Q: What is the target?

A: An Lrp/AsnC family transcriptional regulator from an Anaerolineales bacterium, possibly just one domain of it.

Target sequence: MAYTDIAHELDISEATVRSRVKRLLESKMLQIVGIADPRYLNLEAPAMIGLVVKAGETDKVAQEIGKFPEVSYMFMASGSYNLFVAIYCKDKEHLVDFLENKLGKLEHIESSETFMILKMHKMSYRWDEVLPPSGEQLVDLDWETLEEFKS

Q: And the starting binder is this 76-residue minibinder: SPPLTETEFMAIVIRLSDRLDRNGLTDAEQAELRDAHRRFMRPHRIPGIVGWRLILTAEDGESVVVTVPANDDDDQ

Predicted structure:
Amino acid sequence: MAYTDIAHELDISEATVRSRVKRLLESKMLQIVGIADPRYLNLEAPAMIGLVVKAGETDKVAQEIGKFPEVSYMFMASGSYNLFVAIYCKDKEHLVDFLENKLGKLEHIESSETFMILKMHKMSYRWDEVLPPSGEQLVDLDWETLEEFKS
Amino acid sequence: SPPLTETEFMAIVIRLSDRLDRNGLTDAEQAELRDAHRRFMRPHRIPGIVGWRLILTAEDGESVVVTVPANDDDDQ
Repeated sequence: MAYTDIAHELDISEATVRSRVKRLLESKMLQIVGIADPRYLNLEAPAMIGLVVKAGETDKVAQEIGKFPEVSYMFMASGSYNLFVAIYCKDKEHLVDFLENKLGKLEHIESSETFMILKMHKMSYRWDEVLPPSGEQLVDLDWETLEEFKS
Repeated sequence: SPPLTETEFMAIVIRLSDRLDRNGLTDAEQAELRDAHRRFMRPHRIPGIVGWRLILTAEDGESVVVTVPANDDDDQ
């Protein structure tokens, strides 16, 4: 039913609308994903890691780190560290495993310092913030579930 | 701004998808997409979700990403 209304608004045929919607959704040309609060997911070992990455390798190292599901966000910085990585692990054992078996296997990291986050005083989302595309903490919307919420 | 229906939202997305090319969207078009995304998602509240990311990809592989907060309820 909604396809007829879309067709009228766009001044195109209903068949064209059906084809466009099918392509958008089935080919994942339109995706809407939820960004989860890690504390709600029982992730008890939040940390920020400051890295000194070899000059000229920062983008390559960031691409590799971004593949890990523990990584929530990451940014290049000036100062003593040139890359900061926010991670959310289930517990301290998970954090140690990440540090030793994931982060510790990467080349071109000259040093690191791990800052355990002891208390989260504020976590907010901003309109202009771009979240890392590799965040495994995201929750995909099921379009069937979304339609249920509309009722 | 009132919430958008699925019909209103999809009409905007289809039109902007057709305009998306290797130069992306104009600033005005990106603001329109973000506003539509915000208005469409505003009534959809799922515990533990703090934001919604929309990714729109053109046929040639160019993408636009807009992200909005999930929650206007901090005004309680």

Where does it sit?

A: Its first strand pairs with the target strand around Gln31 to Ile35, while its helices and a loop meet the flanking helices. All structures and binding outcomes here are computed, not measured. Substitutions are always in the binder, and the residues they contact are the target's.

Q: Could histidine 44 to tyrosine, with threonine 67 to aspartate, boost binding? His44 lies in a loop against Leu146, Phe149 and Lys150, while strand residue Thr67 grazes Ile35.

A: Yes, binding is predicted to improve, and both enter the current lead. Tyr44 packs against Leu146 and Lys150 and hydrogen-bonds to Glu147, while Asp67 stays peripheral. That bond may help, though neither substitution is isolated.

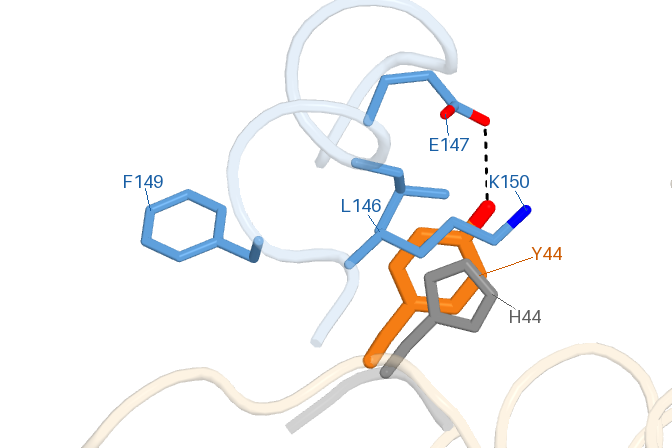
Histidine 44 to tyrosine near Leu146, Glu147, Phe149 and Lys150, with the old side chain gray, the new orange and target residues blue. Dashes in these pictures mark polar contacts in a single prediction; only those that persist from model to model count as bonds in the text.

Q: Assess whether threonine 7 to proline, with isoleucine 55 to phenylalanine, damages binding. Thr7, in the first helix, touches Ile6 and hydrogen-bonds to Ala2's backbone; Ile55 pairs with Gln31.

A: It does; predicted binding suffers. Phe55 adds packing on Gln31, and Pro7 touches Asp5 and Ile6 but cannot donate the hydrogen bond. That loss is a plausible cause, though either substitution could be responsible.

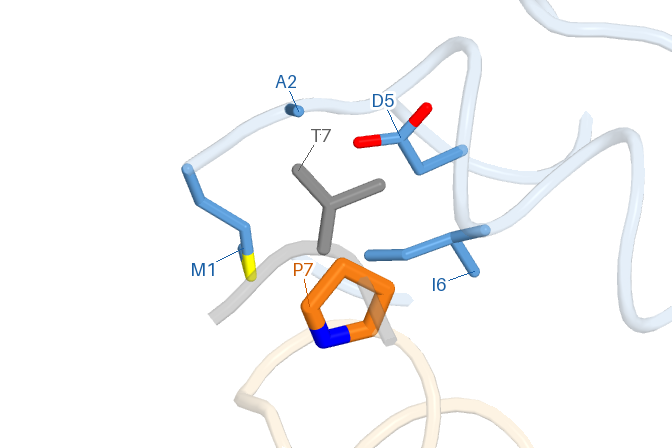
Threonine 7 to proline near the target's Ala2, Asp5 and Ile6.

Q: Strand residue Leu56 brushes Leu24, Met29 and Leu30. Is my colleague right that leucine 56 to arginine binds more poorly than the current lead?

A: Yes, it is predicted to be far weaker. Arg56 packs against Leu24, probably forcing a charge into greasy surroundings.

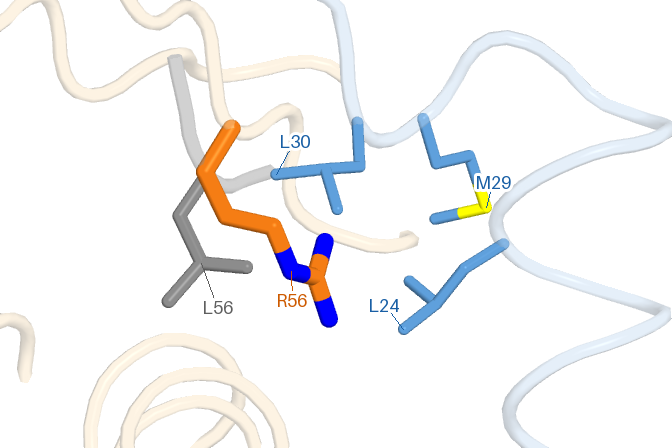
Leucine 56 to arginine near the target's Leu24, Met29 and Leu30.

Q: Ala58, further along that strand, just reaches Met29. Where does alanine 58 to asparagine stand?

A: Level with the current lead in the predictions, so it is not kept. Asn58 is equally marginal, suggesting this position matters little.

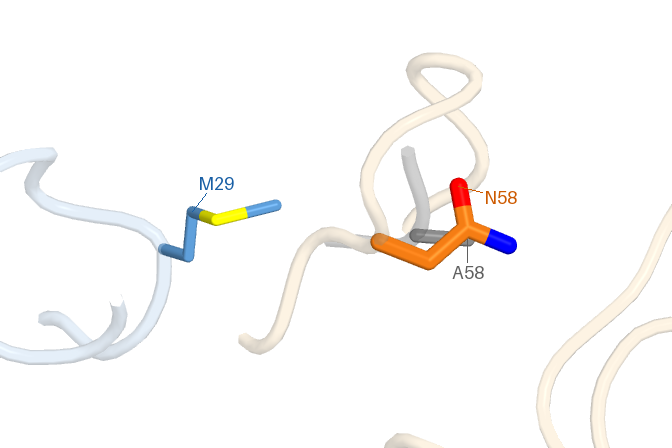
Alanine 58 to asparagine near the target's Met29.

Q: Asp18, in the first helix, forms a salt bridge with Arg20. Does aspartate 18 to glutamine make a better binder?

A: No, a far worse one by prediction, with no reliable placement on the target. Neutral glutamine cannot form the salt bridge, which may anchor this helix.

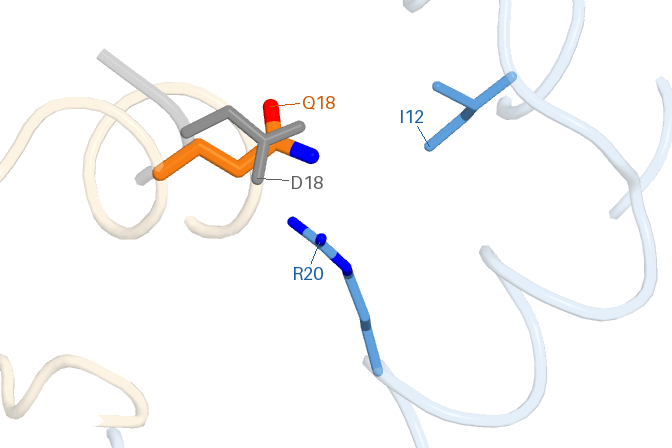
Aspartate 18 to glutamine near the target's Ile12 and Arg20.

Q: Could aspartate 18 to glutamate, at that same bridge, boost binding alongside arginine 19 to serine? Arg19 has no lasting target contact.

A: No, predicted binding falls sharply. Glu18 keeps the bridge and Ser19 stays clear, yet binder Met10 leaves Leu30 and binder Phe40 leaves Ile32. The longer acid may shift the helix, or Arg19 may support the binder's fold.

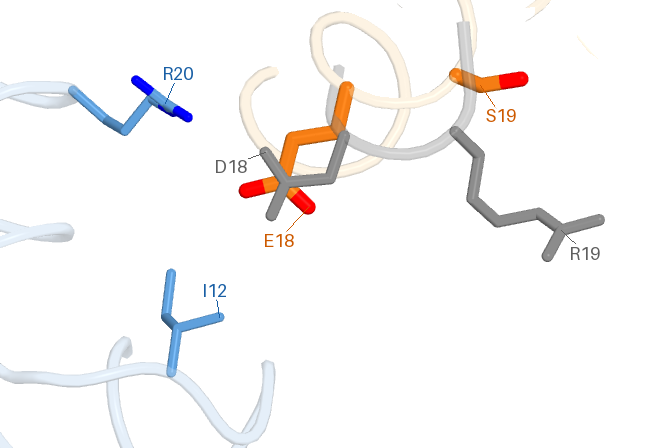
Aspartate 18 to glutamate and arginine 19 to serine, with the target's Ile12 and Arg20.

Q: Assess whether tyrosine 44 to isoleucine damages binding. Tyr44 engages Leu146, Glu147 and Lys150.

A: It does; predicted binding suffers badly. Ile44 holds no consistent contact. Histidine and tyrosine both pack here, so a flat ring with a polar edge seems to fit better than a branched hydrocarbon.

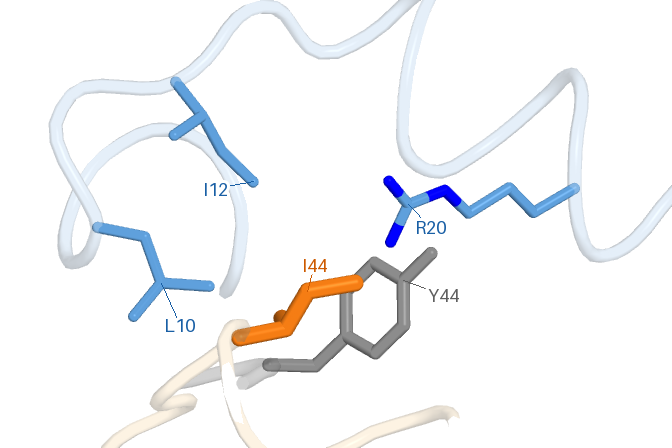
Tyrosine 44 to isoleucine, with the target's Leu10, Ile12 and Arg20.

Q: Ala11, in the first helix, rests on Leu10. My colleague expects alanine 11 to glycine to bind more poorly. Is that so?

A: Yes, the predictions agree. Gly11 only skims Ile6 and Leu10, and binder Met10 loses Met1 and Ile6. Glycine removes a packing methyl group and probably loosens the helix.

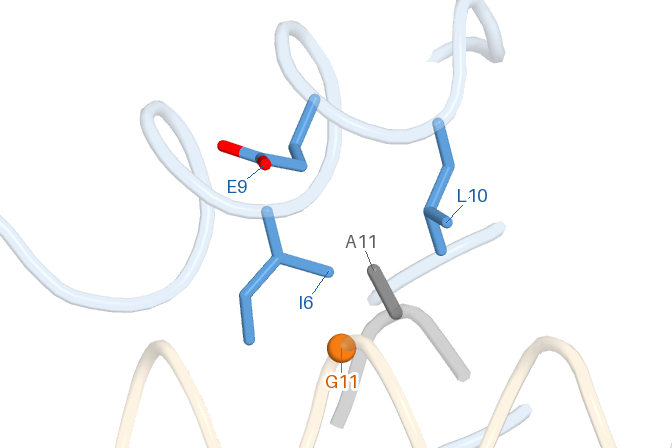
Alanine 11 to glycine near the target's Ile6, Glu9 and Leu10.

Q: Where does methionine 41 to leucine, with valine 50 to proline, stand? Met41, in the second helix, touches Ile32 and Leu146; strand residue Val50 packs and pairs with Ile35.

A: Level in predicted binding, so neither is kept. Leu41 retains only Leu146, and Pro50 loses the backbone bond. New contacts elsewhere, including a salt bridge from binder Asp21 to Arg23, may compensate.

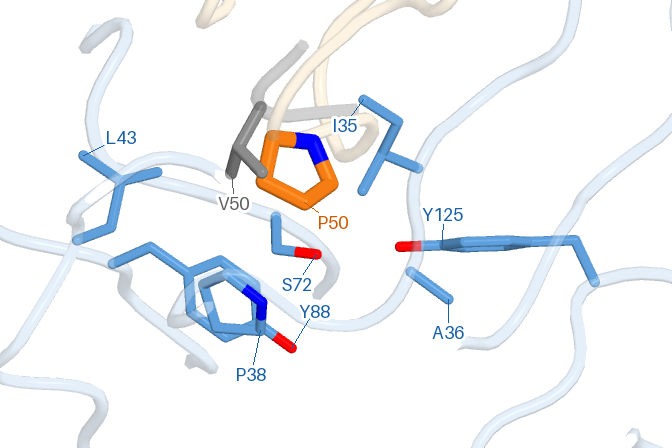
Valine 50 to proline near the target's Ile35, Ala36 and Pro38.

Q: Loop residue Gly48 makes a backbone hydrogen bond with Asp37. Does glycine 48 to phenylalanine make a better binder?

A: Yes, by prediction, and it joins the current lead. Phe48 keeps that bond and packs against Tyr40 and Tyr88, apparently covering aromatic surface that glycine leaves unused.

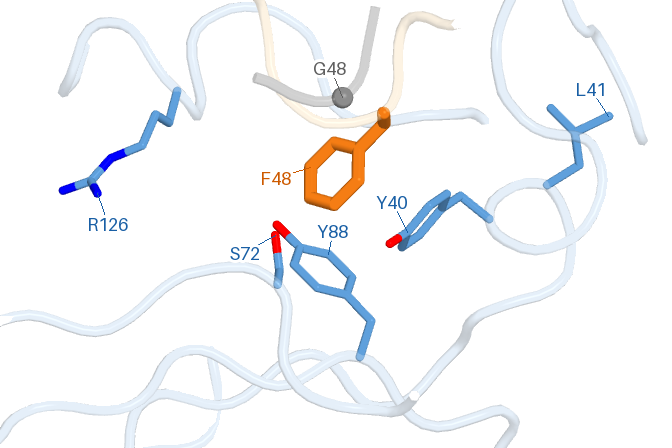
Glycine 48 to phenylalanine near the target's Tyr40 and Tyr88.

Q: Met10, in the first helix, lies against Met1, Val21 and Leu30. Could methionine 10 to histidine boost binding?

A: No, it is predicted to reduce binding. His10 meets Leu24 and Trp143 instead, and neighboring contacts rearrange. A rigid, polar ring probably suits this nonpolar hollow less well than flexible methionine.

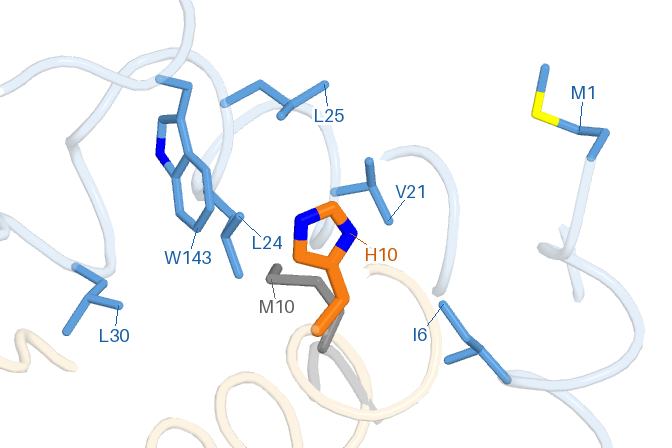
Methionine 10 to histidine near the target's Met1, Val21, Leu24, Leu30 and Trp143.

Q: Assess whether serine 17 to tryptophan damages binding. Ser17, on the same helix, makes glancing contact with Arg23 and Leu24.

A: It doesn't; predicted binding improves, and the current lead takes Trp17. It packs against Arg20, Arg23, Leu24 and Met29. The broad ring likely fills a gap, and it suits both arginine and hydrophobic neighbors.

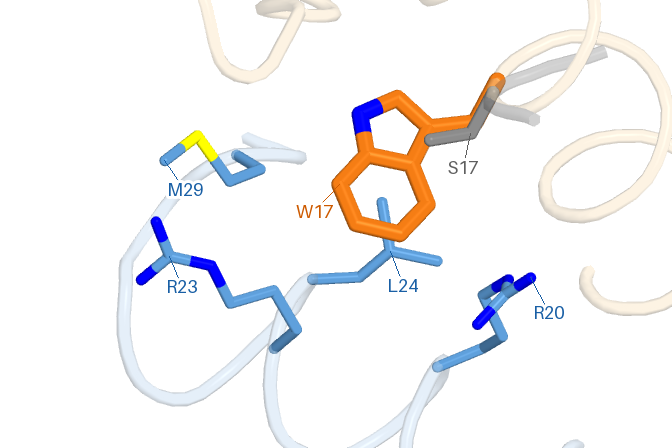
Serine 17 to tryptophan near the target's Arg20, Arg23, Leu24 and Met29.

Q: Strand residue Gly51 pairs with Ile35. Does glycine 51 to alanine bind more poorly, as my colleague thinks?

A: No, predicted binding is comparable, and the glycine stays. Ala51 keeps the backbone bond and adds packing on Ile35, evidently too little to matter.

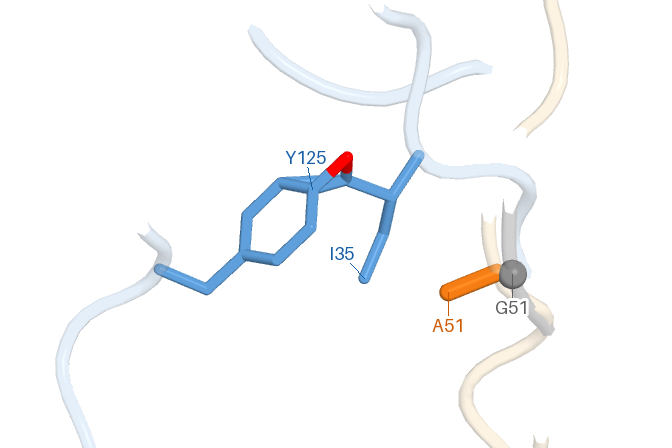
Glycine 51 to alanine near the target's Ile35 and Tyr125.

Q: Leu54, in the same strand, sits on Leu30 and Ile32. Where does leucine 54 to serine stand?

A: Far behind the current lead in the predictions. Ser54 makes no stable contact, the binder shifts, and its Phe9 and Phe40 lose Trp143. Leucine probably holds a shared hydrophobic core together, which small, polar serine cannot do.

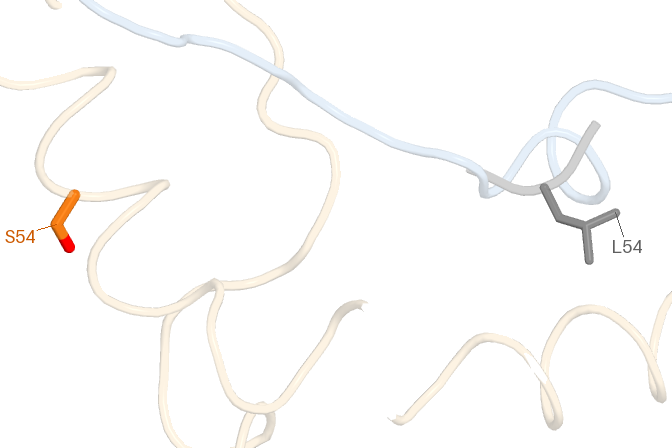
Leucine 54 to serine in the binder.

Q: Does alanine 11 to valine, with phenylalanine 48 to tyrosine, make a better binder? Ala11 now touches Ile6, and Phe48 contacts Asp37 and Tyr40.

A: No, it's predicted to be no different, and neither is kept. Val11 reaches Ile6, Glu9 and Leu10, while Tyr48 repeats phenylalanine's contacts. Binder Thr7 and Met10 lose some packing, perhaps offsetting any gain.

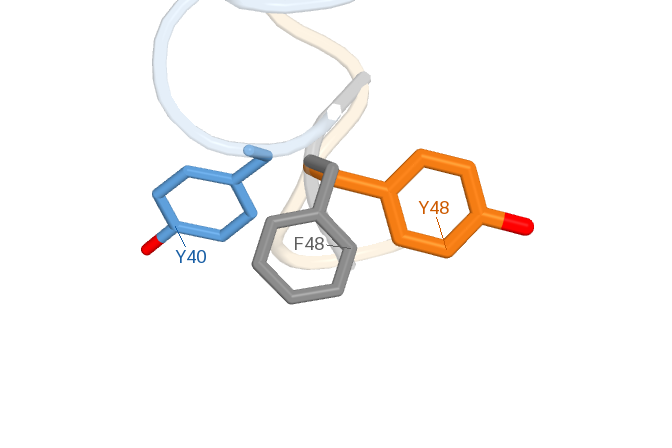
Phenylalanine 48 to tyrosine near the target's Tyr40.

Q: Could proline 47 to aspartate, with aspartate 67 to phenylalanine, boost binding? Loop residue Pro47 rests on Phe149, and Asp67 grazes Ile35.

A: No, predicted binding drops steeply, and no dependable arrangement emerges. Replacing proline with a charge may disrupt the loop, or Phe67 may crowd the interface; the two cannot be separated.

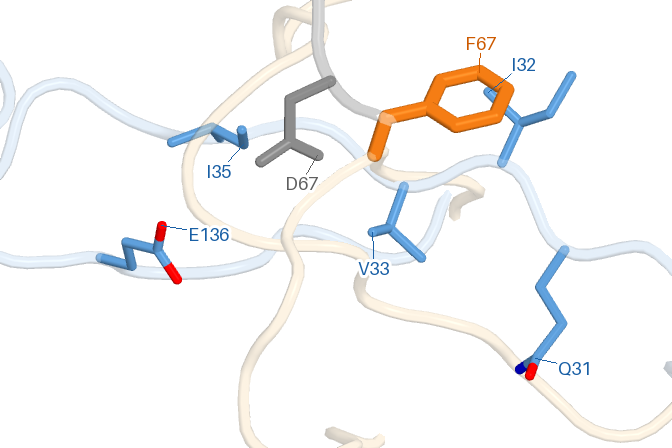
Aspartate 67 to phenylalanine, overlaid on the earlier pose, with the target's Val33, Ile35 and Glu136.

Q: Assess whether isoleucine 55 to leucine, with asparagine 71 to glutamine, damages binding. Ile55 pairs with Gln31; loop residue Asn71 has no regular partner.

A: It doesn't; predicted binding is stable, and the current lead stands. Leu55 keeps the backbone bond and adds packing on Gln31, while Gln71 stays free. Both swaps are conservative, which probably explains the tolerance.

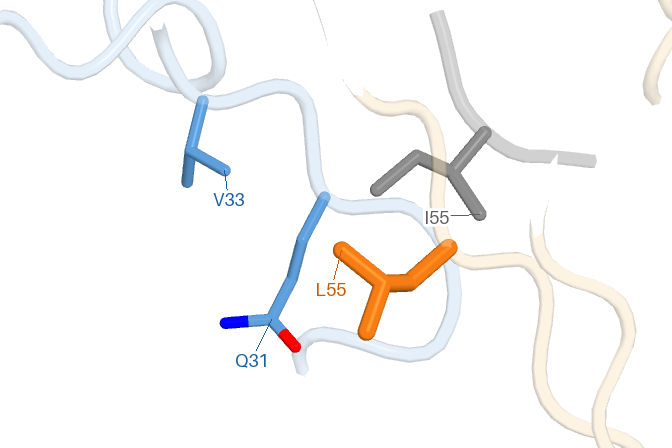
Isoleucine 55 to leucine near the target's Gln31 and Val33.

Q: Val50 pairs with Ile35 and packs on it and Asp37. Is my colleague right that valine 50 to alanine binds more poorly?

A: No, computed binding is comparable, and the valine stays. Ala50 loses the packing on Ile35 but keeps the rest. Since the proline variant also holds level, this side chain seems dispensable.

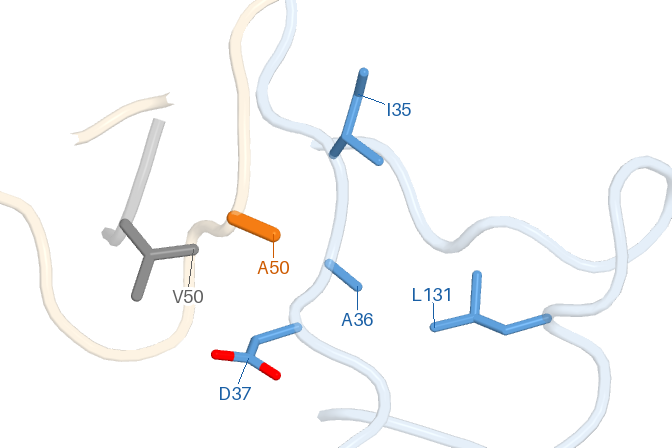
Valine 50 to alanine near the target's Ile35, Ala36 and Asp37.

Q: Loop residue Glu59 forms a salt bridge with Arg23. Where does glutamate 59 to methionine stand?

A: Far behind in predicted binding. Met59 touches Arg23 without pairing with its charge, and binder Arg53 loses its bridge to Glu136. Packing apparently cannot replace the charge attraction.

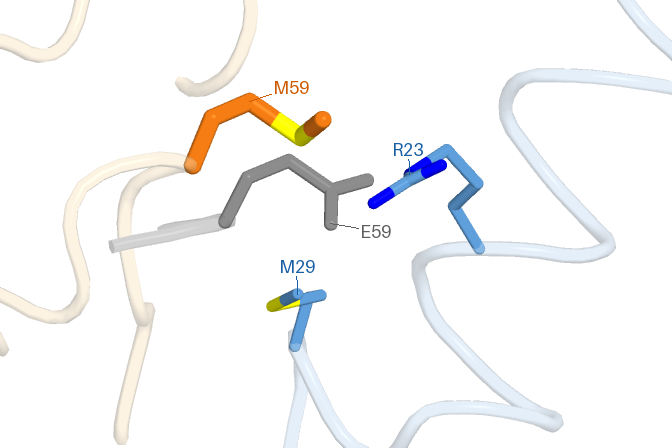
Glutamate 59 to methionine near the target's Arg23 and Met29.

Q: Which design is best overall?

A: The one carrying Trp17, Tyr44, Phe48 and Asp67. It has a confidently modelled interface and is predicted to bind far better than the start.

Final sequence: SPPLTETEFMAIVIRLWDRLDRNGLTDAEQAELRDAHRRFMRPYRIPFIVGWRLILTAEDGESVVVDVPANDDDDQ

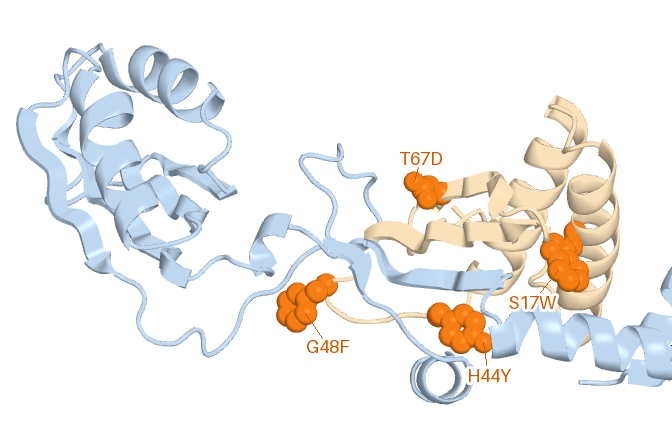
The final complex, with the target pale blue, the binder pale orange and the changed side chains as orange spheres.

Q: What does this target want from a binder?

A: The predictions favor a strand paired along the target's Met29 to Ile35, backed by nonpolar binder residues: Leu54 on Leu30 and Ile32, with Met10 and Leu56 nearby. They favor acids facing the target's arginines, Asp18 for Arg20 and Glu59 for Arg23. Aromatic rings suit the edges: Trp17 between those arginines, Phe48 against Tyr40, and Tyr44 beside Leu146 and Glu147.

Binder positions 50 and 58 look forgiving, and position 51 accepts alanine. The predictions argue against polar or charged groups in the hydrophobic core, neutralizing either acid, glycine at position 11 and isoleucine at position 44.